# Reading a nanobody interface, mutation by mutation

The starting design is a nanobody modelled against a TIGR02450 family Trp-rich protein from Betaproteobacteria, with its three complementarity-determining regions (CDRs) resting on a patch of strands and loops.

Target sequence: MPVRLNPRKLLLSKWTAVQPQHKEKHFLVTRVLLPDDPSQPITEVELEAVYTRRSRIIAWQALTDSSCWRQGWL

Starting nanobody: QLQLVESGGGLVQAGGSMRLSCAASRNIGLYLMGWHRQAPGKQRELVAKIFYTYYMYADSVKGRFTISRDNTKNTVYLQMNSLKVEDTAVYYCAAEKTNHDKIYWGQGTQVTVSS

Computed backbone of the complex, before any changes:
């Protein structure tokens, strides 16, 4: 069954990379990027590696890929 | 082990305000801190979370509650304004850290909002 996420509820959600790189295993969604037109769907979130504090903007749907991400800090 | 002790609960009339405190036994700077609540007969629910400068709130409390922390006192606060009878619950402090898959819980503080 496909992983289902609600992007409106992703703020401060915890994530674990299945194959960590650069000492970046645990992540936190630190921002949900709202579109200029509020009737448009949310497409992007900011994902920050907790250890390094490096962040990136990603399509939130990337988090539904269980080969790359697991929910929680595992 | 991290110990968490909540305080500040009690009885308040609807429309009133109350500030909860959560004292931690050690530095909380690297913890995802939160407040949860459990009303009688209901499941425990998230109220607010804070991590560094980032915070979030449950929809039911947005605009009325403010989470904050003072790392010099190892304390997290929940300022609750415009209280409603529906806010009546035991409020629990929670702490989460990346090095273990464990949530540390306080013992809770009762908040009762009367009409």
């Amino acid at each position: 069954m496909p992983v289902r996420l609600n992007p409106r509820k992703l703020l401060l959600s915890k994530w674990t990379a299945v194959q960590p790189q650069h000492k970046e295993k645990h992540f936190l969604v630190t921002r949900v990027l709202l579109p200029d037109d509020p009737s448009q769907p949310i497409t992007e979130v900011e994902l920050e590696a907790v250890y390094t504090r490096r962040s990136r903007i990603i399509a939130w749907q990337a988090l539904t890929d269980s080969s790359c991400w697991r929910q929680g800090w595992l | 082990q991290l110990q968490l002790v909540e305080s500040g609960g009690g009885l308040v009339q609807a429309g009133g305000s109350m500030r909860l405190s959560c004292a931690a036994s050690r530095n909380i700077g690297l913890y995802l801190m939160g407040w949860h609540r459990q009303a009688p007969g209901k499941q425990r629910e998230l109220v607010a979370k804070i991590f560094y400068t980032y915070y979030m709130y449950a929809d039911s409390v947005k605009g009325r509650f403010t989470i904050s922390r003072d790392n010099t006192k190892n304390t997290v606060y929940l300022q609750m304004n415009s209280l409603k009878v529906e806010d009546t619950a035991v409020y629990y402090c929670a702490a989460e850290k990346t090095n273990h898959d464990k949530i540390y819980w306080g013992q809770g503080t009762q908040v009762t909002v009367s009409s």

Residues are numbered sequentially along each chain, not by an antibody scheme. All structures and outcomes here come from computation, and none has been measured.

In CDR1, Leu32 lies against the target's Lys14 and Trp73. In CDR2, Lys49, Tyr54 and Met56 gather around target Leu12, Phe51 meets target Leu28, and Tyr52 hydrogen-bonds to target Arg53. In CDR3, Glu96 forms a salt bridge with target Lys14, and Thr98 sits among target His26, Val50 and Trp73.

Each step mutates the parent, meaning the best design so far, and is compared with it.

## Step 1: L32I

For L32I, the model expects binding to fall. The binder's Leu32 touches target Lys14 and Trp73, but with isoleucine the nanobody has no reliable placement. The two residues are isomers, so the position of the branch probably matters. The parent stays.

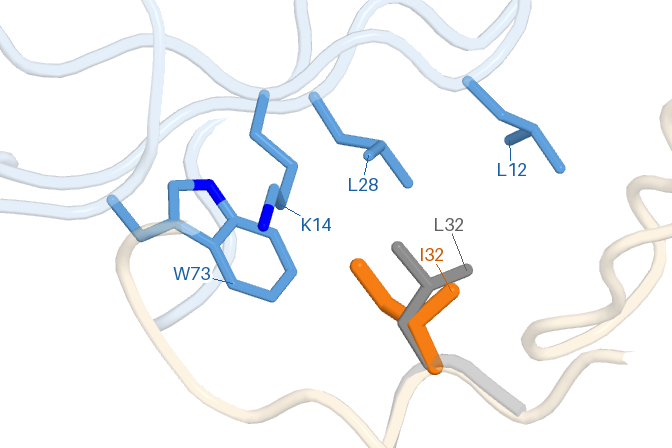
L32I overlaid on the parent's pose, with the old side chain gray, the new one orange, and target Leu12, Lys14, Leu28 and Trp73 blue. Here and below, any dashes link polar atoms that lie close in one sampled model; the discussion ignores those that don't recur across predictions.

## Step 2: L32F/Y52W

It would seem that L32F/Y52W leaves predicted affinity lower. Both side chains grow, one beside target Lys14 and Trp73, the other giving up the tyrosine that hydrogen-bonds to target Arg53. The pose becomes uncertain, and neither mutation can be blamed alone. Both are dropped.

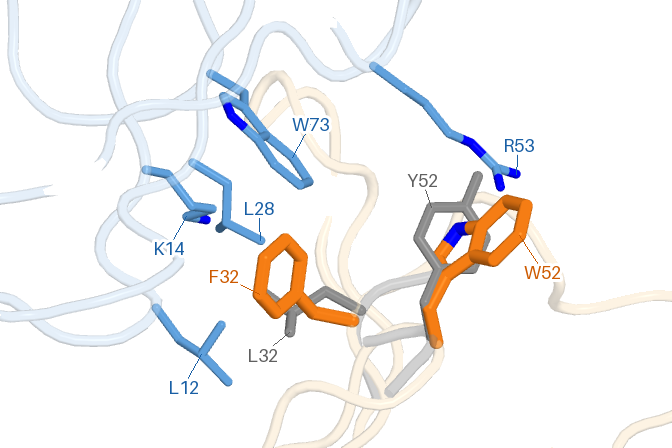
L32F/Y52W overlaid on the parent's pose, near target Lys14, Arg53 and Trp73.

## Step 3: D101Y

In the presence of D101Y, predicted binding appears diminished. Asp101 in CDR3 only grazes target Trp73 and Leu74, yet an aromatic ring here leaves the complex poorly defined. Such light contacts do not explain the loss. Aspartate remains.

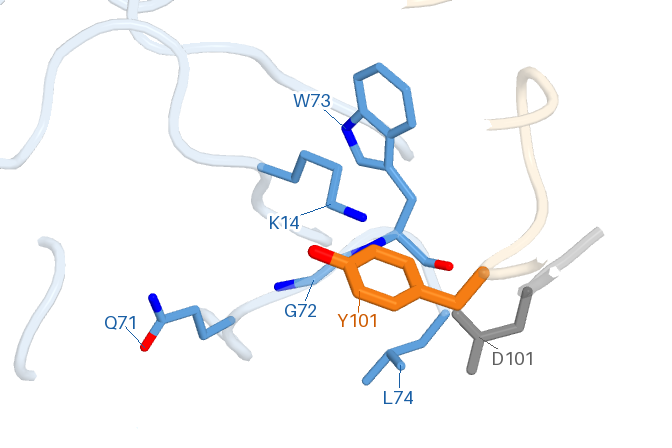
D101Y overlaid on the parent's pose, near target Trp73 and Leu74.

## Step 4: L32M/E96D

For L32M/E96D, binding is expected to weaken. No dependable pose emerges. The shorter aspartate may struggle to reach target Lys14 for the salt bridge, or flexible methionine may fit target Trp73 less well than leucine. The causes cannot be separated, and the parent stays.

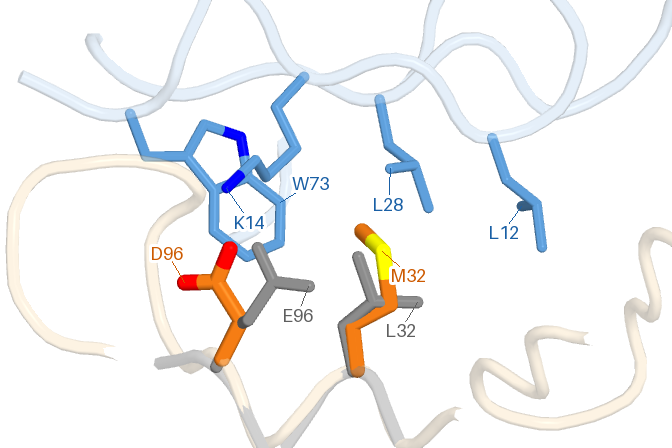
L32M/E96D overlaid on the parent's pose, near target Lys14 and Trp73.

## Step 5: F51W

F51W seems to leave computed affinity lower. The binder's Phe51 rests on Leu28 in a target strand, whereas the tryptophan variant cannot be placed with confidence. A double ring may be too bulky for this spot, and phenylalanine is retained.

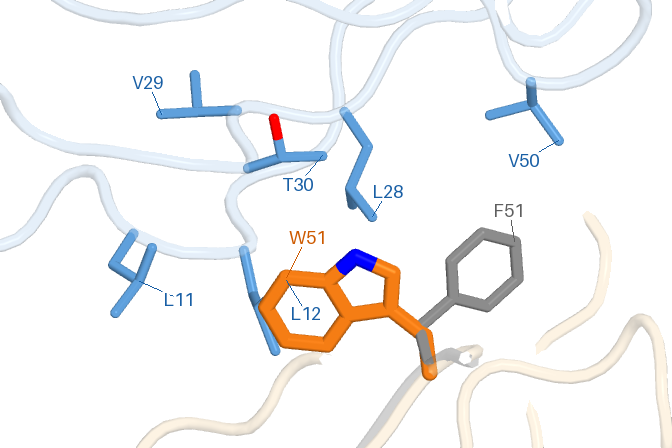
F51W overlaid on the parent's pose, near target Leu12, Leu28 and Val50.

## Step 6: L32Q/M56I

With L32Q/M56I, modelled binding appears reduced. Glutamine puts a polar amide where leucine meets target Trp73, and isoleucine adds a branch where methionine lies along target Leu11 and Leu12. Either could disturb nonpolar contact, but the pose is too uncertain to tell. Neither is kept.

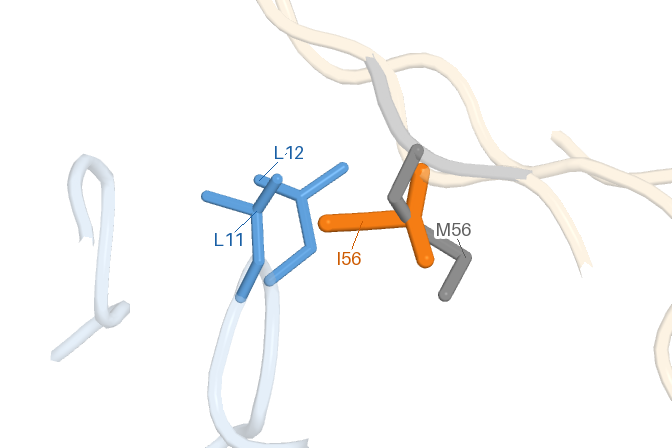
M56I overlaid on the parent's pose, beside target Leu11 and Leu12.

## Step 7: T98M

For T98M, the model expects binding to drop. The binder's compact Thr98 fits against target His26, Val50 and Trp73, and with methionine the nanobody finds no settled position. The longer chain may lack room. Threonine stays.

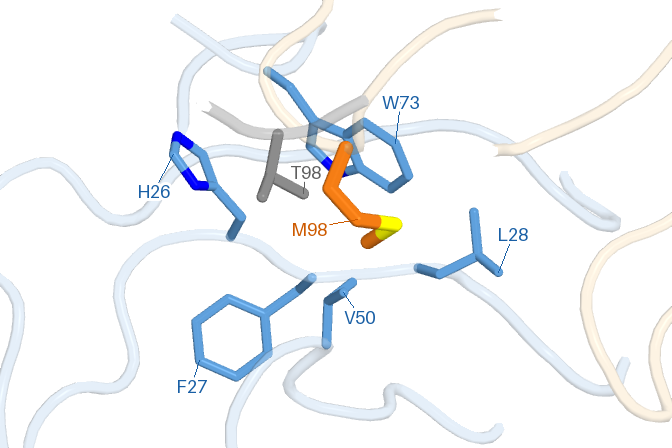
T98M overlaid on the parent's pose, among target His26, Val50 and Trp73.

## Step 8: M56W

It would seem that M56W lowers predicted affinity. The binder's Met56 can bend to follow target Leu11 and Leu12, which a broad, rigid indole perhaps cannot do. The variant yields no trustworthy pose and is set aside.

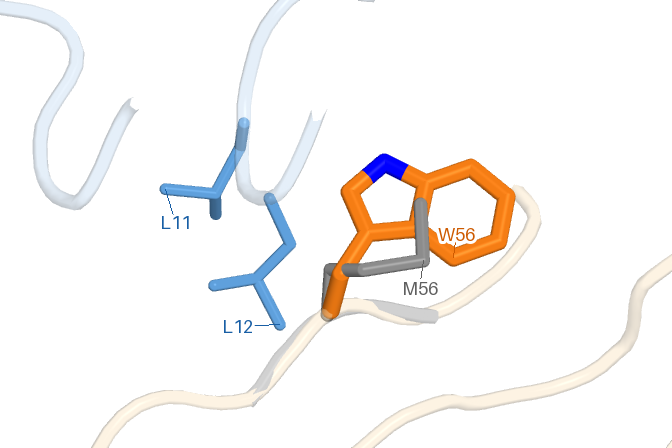
M56W overlaid on the parent's pose, beside target Leu11 and Leu12.

## Step 9: K49L

In the presence of K49L, computed binding appears weaker. The binder's Lys49 both touches target Leu12 and hydrogen-bonds to its backbone. A leucine side chain cannot make that bond, which may be why the placement becomes unreliable. Lysine is kept.

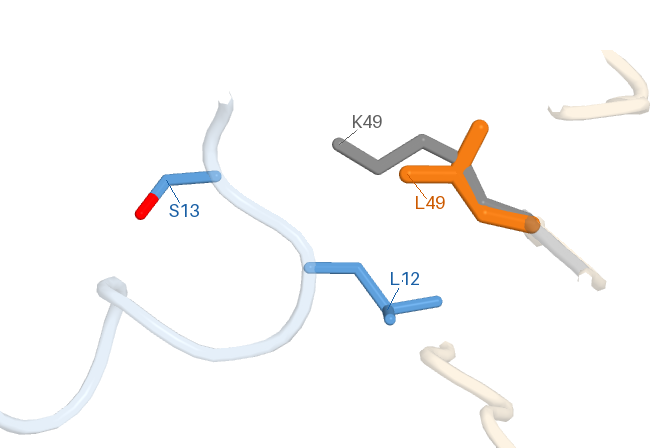
K49L overlaid on the parent's pose, beside target Leu12 and Ser13.

## Step 10: T98H

For T98H, the prediction is that binding falls. Histidine brings a polar ring to the space that threonine occupies by target His26, Val50 and Trp73, and the complex is no longer well defined. As with methionine, size is a plausible cause. The parent is unchanged.

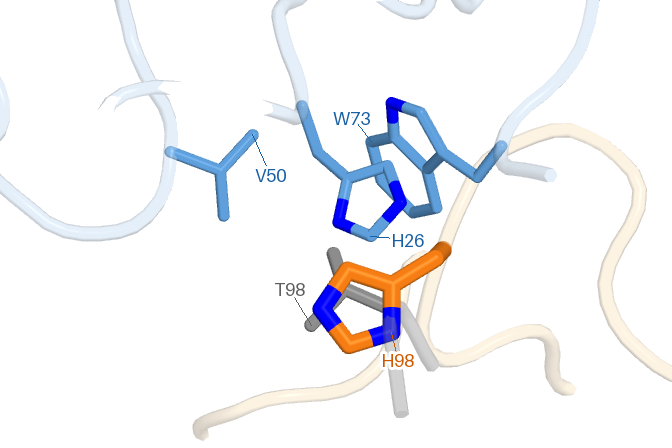
T98H overlaid on the parent's pose, among target His26, Val50 and Trp73.

## Step 11: T98V

It would seem that T98V leaves predicted affinity higher. Valine has nearly the shape of threonine, with a methyl in place of the hydroxyl. It keeps the contacts with target His26, Val50 and Trp73 and adds target Tyr51, suggesting that this largely aromatic site prefers a small nonpolar group.

Elsewhere, the binder's Phe51, Tyr54 and Asn99 gain packing against target Val50, Glu48 and His26, respectively. This variant becomes the parent.

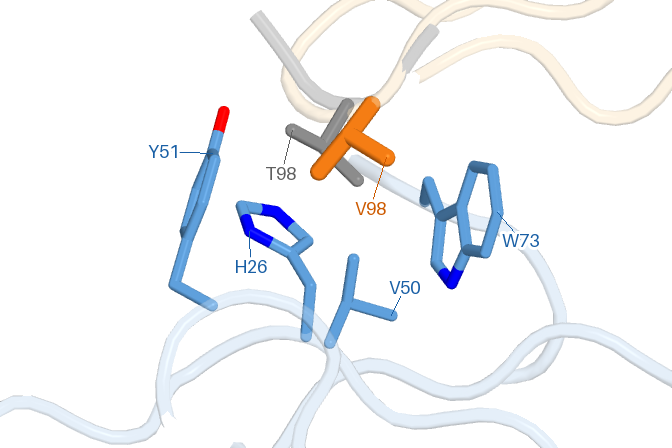
T98V among target His26, Val50, Tyr51 and Trp73.

## Step 12: V98I

With V98I, modelled binding appears diminished. Isoleucine still meets target His26, Val50 and Trp73 but loses target Tyr51. Even one extra carbon seems to spoil the fit, so hydrophobicity alone is an incomplete guide. Valine stays.

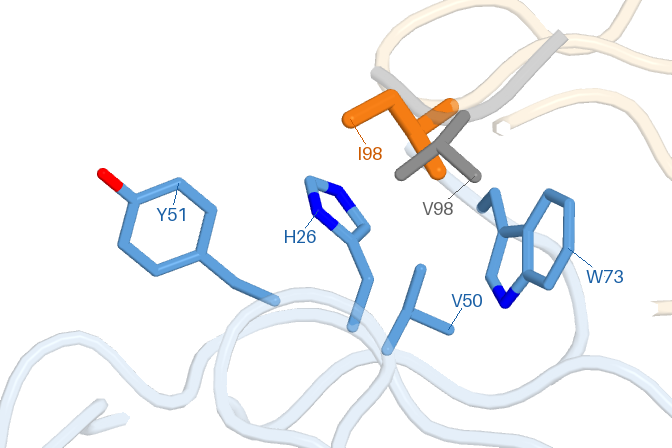
V98I among target His26, Val50, Tyr51 and Trp73.

## Step 13: Y52R

For Y52R, the model expects binding to rise. In the current parent, Tyr52 simply leans on target Arg53. Arginine keeps that contact while adding a salt bridge to target Glu48 and a hydrogen bond to the backbone of target Val50. These gains presumably outweigh the cost of bringing two arginines close together. Y52R is carried forward.

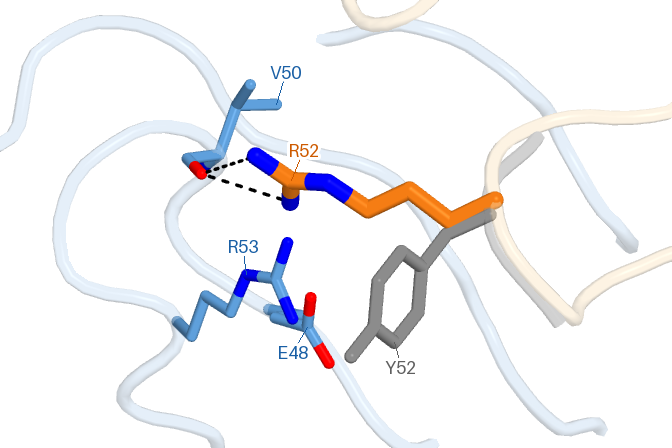
Y52R with target Glu48, Val50 and Arg53.

## Step 14: L30F/F51Y

L30F/F51Y seems to leave computed affinity lower. Binder position 30 stays peripheral, trading faint contact with target Val50 and Tyr51 for faint contact with Arg53. The parent's Phe51 touches target Leu28, Val50 and Trp73, but tyrosine keeps only Leu28.

The binder's Arg52 also loses its hydrogen bond to target Val50, and its Tyr54 loses packing against target Leu12 and Glu48. A hydroxyl in nonpolar surroundings could be responsible, though neither mutation is tested alone. Both are dropped.

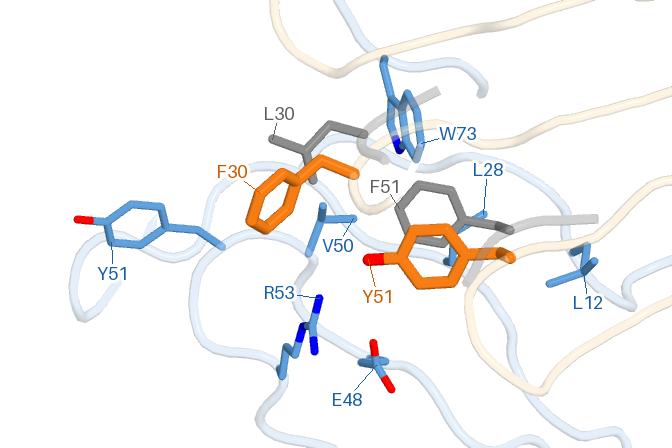
L30F/F51Y with target Leu12, Leu28, Glu48, Val50, Tyr51, Arg53 and Trp73.

## Step 15: I50W

In the presence of I50W, predicted binding appears reduced. Isoleucine and tryptophan at this CDR2 position both just brush target Leu12, so the contacts offer no explanation. Isoleucine remains.

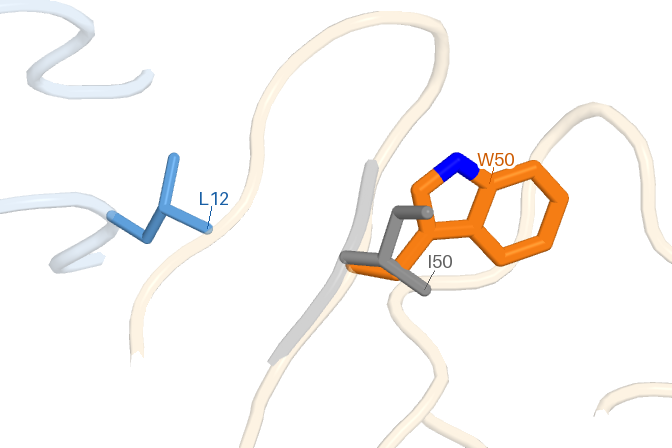
I50W near target Leu12.

## Step 16: Y55T

For Y55T, the model expects binding to hold. Either side chain at this CDR2 position only skims target Leu11 and Leu12, so the ring seems to contribute little to the interface. The parent keeps tyrosine.

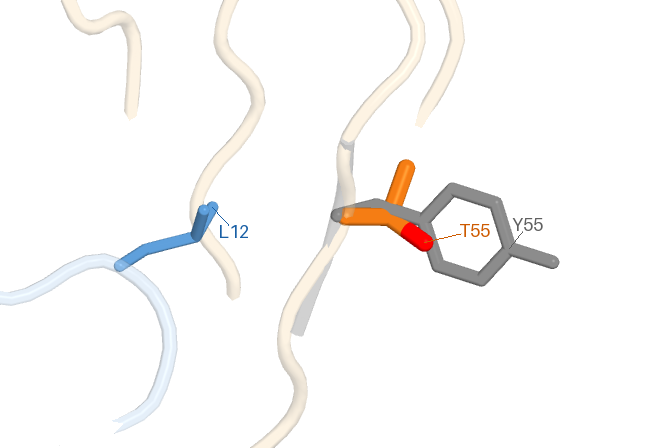
Y55T near target Leu12.

## Step 17: H100E

It would seem that H100E leaves predicted affinity about where it was. The binder's His100 shares a backbone-to-backbone hydrogen bond with target Trp73, while glutamate makes only glancing contact there. The contacts do not show why losing the bond costs so little. The parent stays.

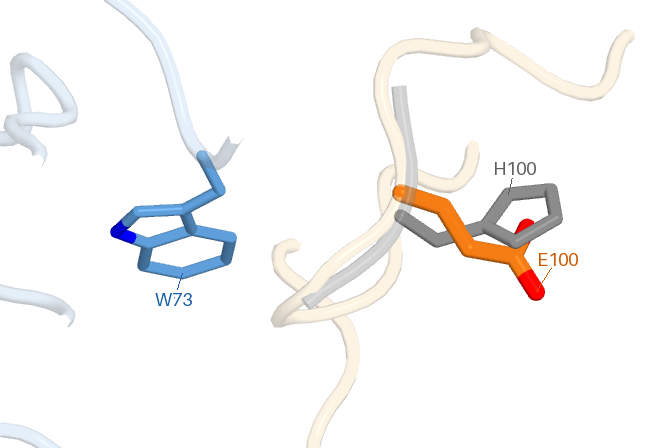
H100E beside target Trp73.

## Step 18: Y54D

With Y54D, computed binding appears diminished. The binder's Tyr54 spans target Leu12, Thr30 and Glu48 and hydrogen-bonds to the last. Aspartate retains only the packing against Thr30 and sets a negative charge near Glu48. Lost contact and repulsion probably both count, and tyrosine is kept.

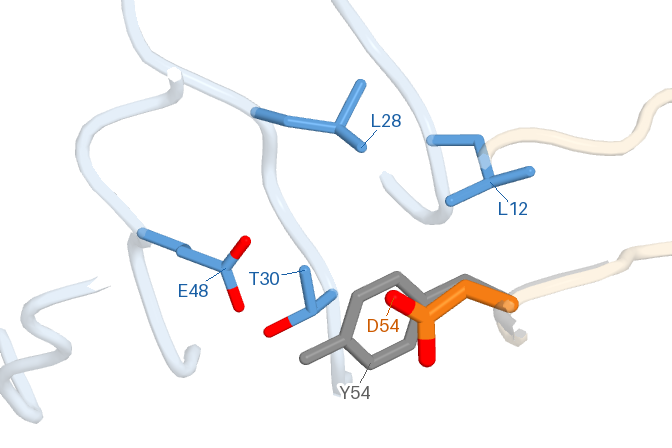
Y54D with target Leu12, Leu28, Thr30 and Glu48.

## Step 19: N99G/H100E

For N99G/H100E, the model expects binding to rise. The binder's Asn99 rests against target His26, whereas glycine only lightly touches target His26, Trp73 and Leu74. This time the binder's Glu100 preserves the backbone hydrogen bond to target Trp73.

Since H100E alone changes little in the same parent, the gain seems to need glycine, by itself or together with glutamate. Its backbone freedom may help CDR3 settle against the target. Both mutations are carried forward.

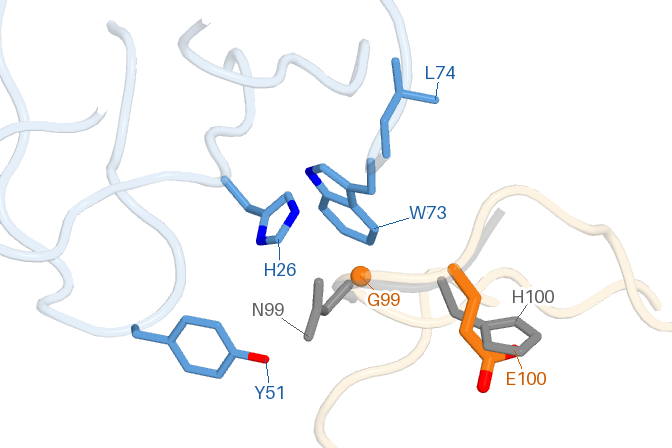
N99G/H100E with target His26, Tyr51, Trp73 and Leu74.

## The resulting design

The best design of the series carries Y52R/T98V/N99G/H100E. Its predicted binding is far better than that of the start, and its interface is modelled with confidence. The binder's Leu30 and Asp101, earlier at the margins, now lie against target Tyr51 and Leu74, respectively.

Final nanobody: QLQLVESGGGLVQAGGSMRLSCAASRNIGLYLMGWHRQAPGKQRELVAKIFRTYYMYADSVKGRFTISRDNTKNTVYLQMNSLKVEDTAVYYCAAEKVGEDKIYWGQGTQVTVSS

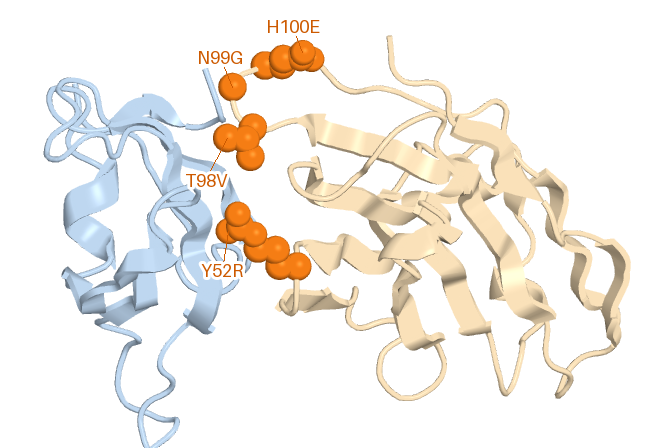
The whole final complex, with the target pale blue, the binder pale orange and side chains that differ from the start as orange spheres.

## What this target wants from a binder

The predictions favor a small nonpolar side chain at binder position 98, where valine fits among target His26, Val50, Tyr51 and Trp73. At position 52 they favor arginine, which reaches target Glu48 and the Val50 backbone. They also favor glycine paired with glutamate at positions 99 and 100, with the backbone bond to target Trp73 intact.

Around these, the favored design keeps nonpolar Leu32, Phe51 and Met56 against the target's leucines and Trp73. Its polar anchors are Lys49 to the target's Leu12 backbone, Tyr54 to target Glu48, and Glu96 to target Lys14, although Glu96 is never varied alone.

The predictions argue against side chains larger than valine at binder position 98, tryptophan at 50, 51 or 56, isoleucine at 32, leucine at 49, tyrosine at 101, and aspartate at 54 facing target Glu48. On this surface, they reward matching shape and well-placed polar partners over added bulk.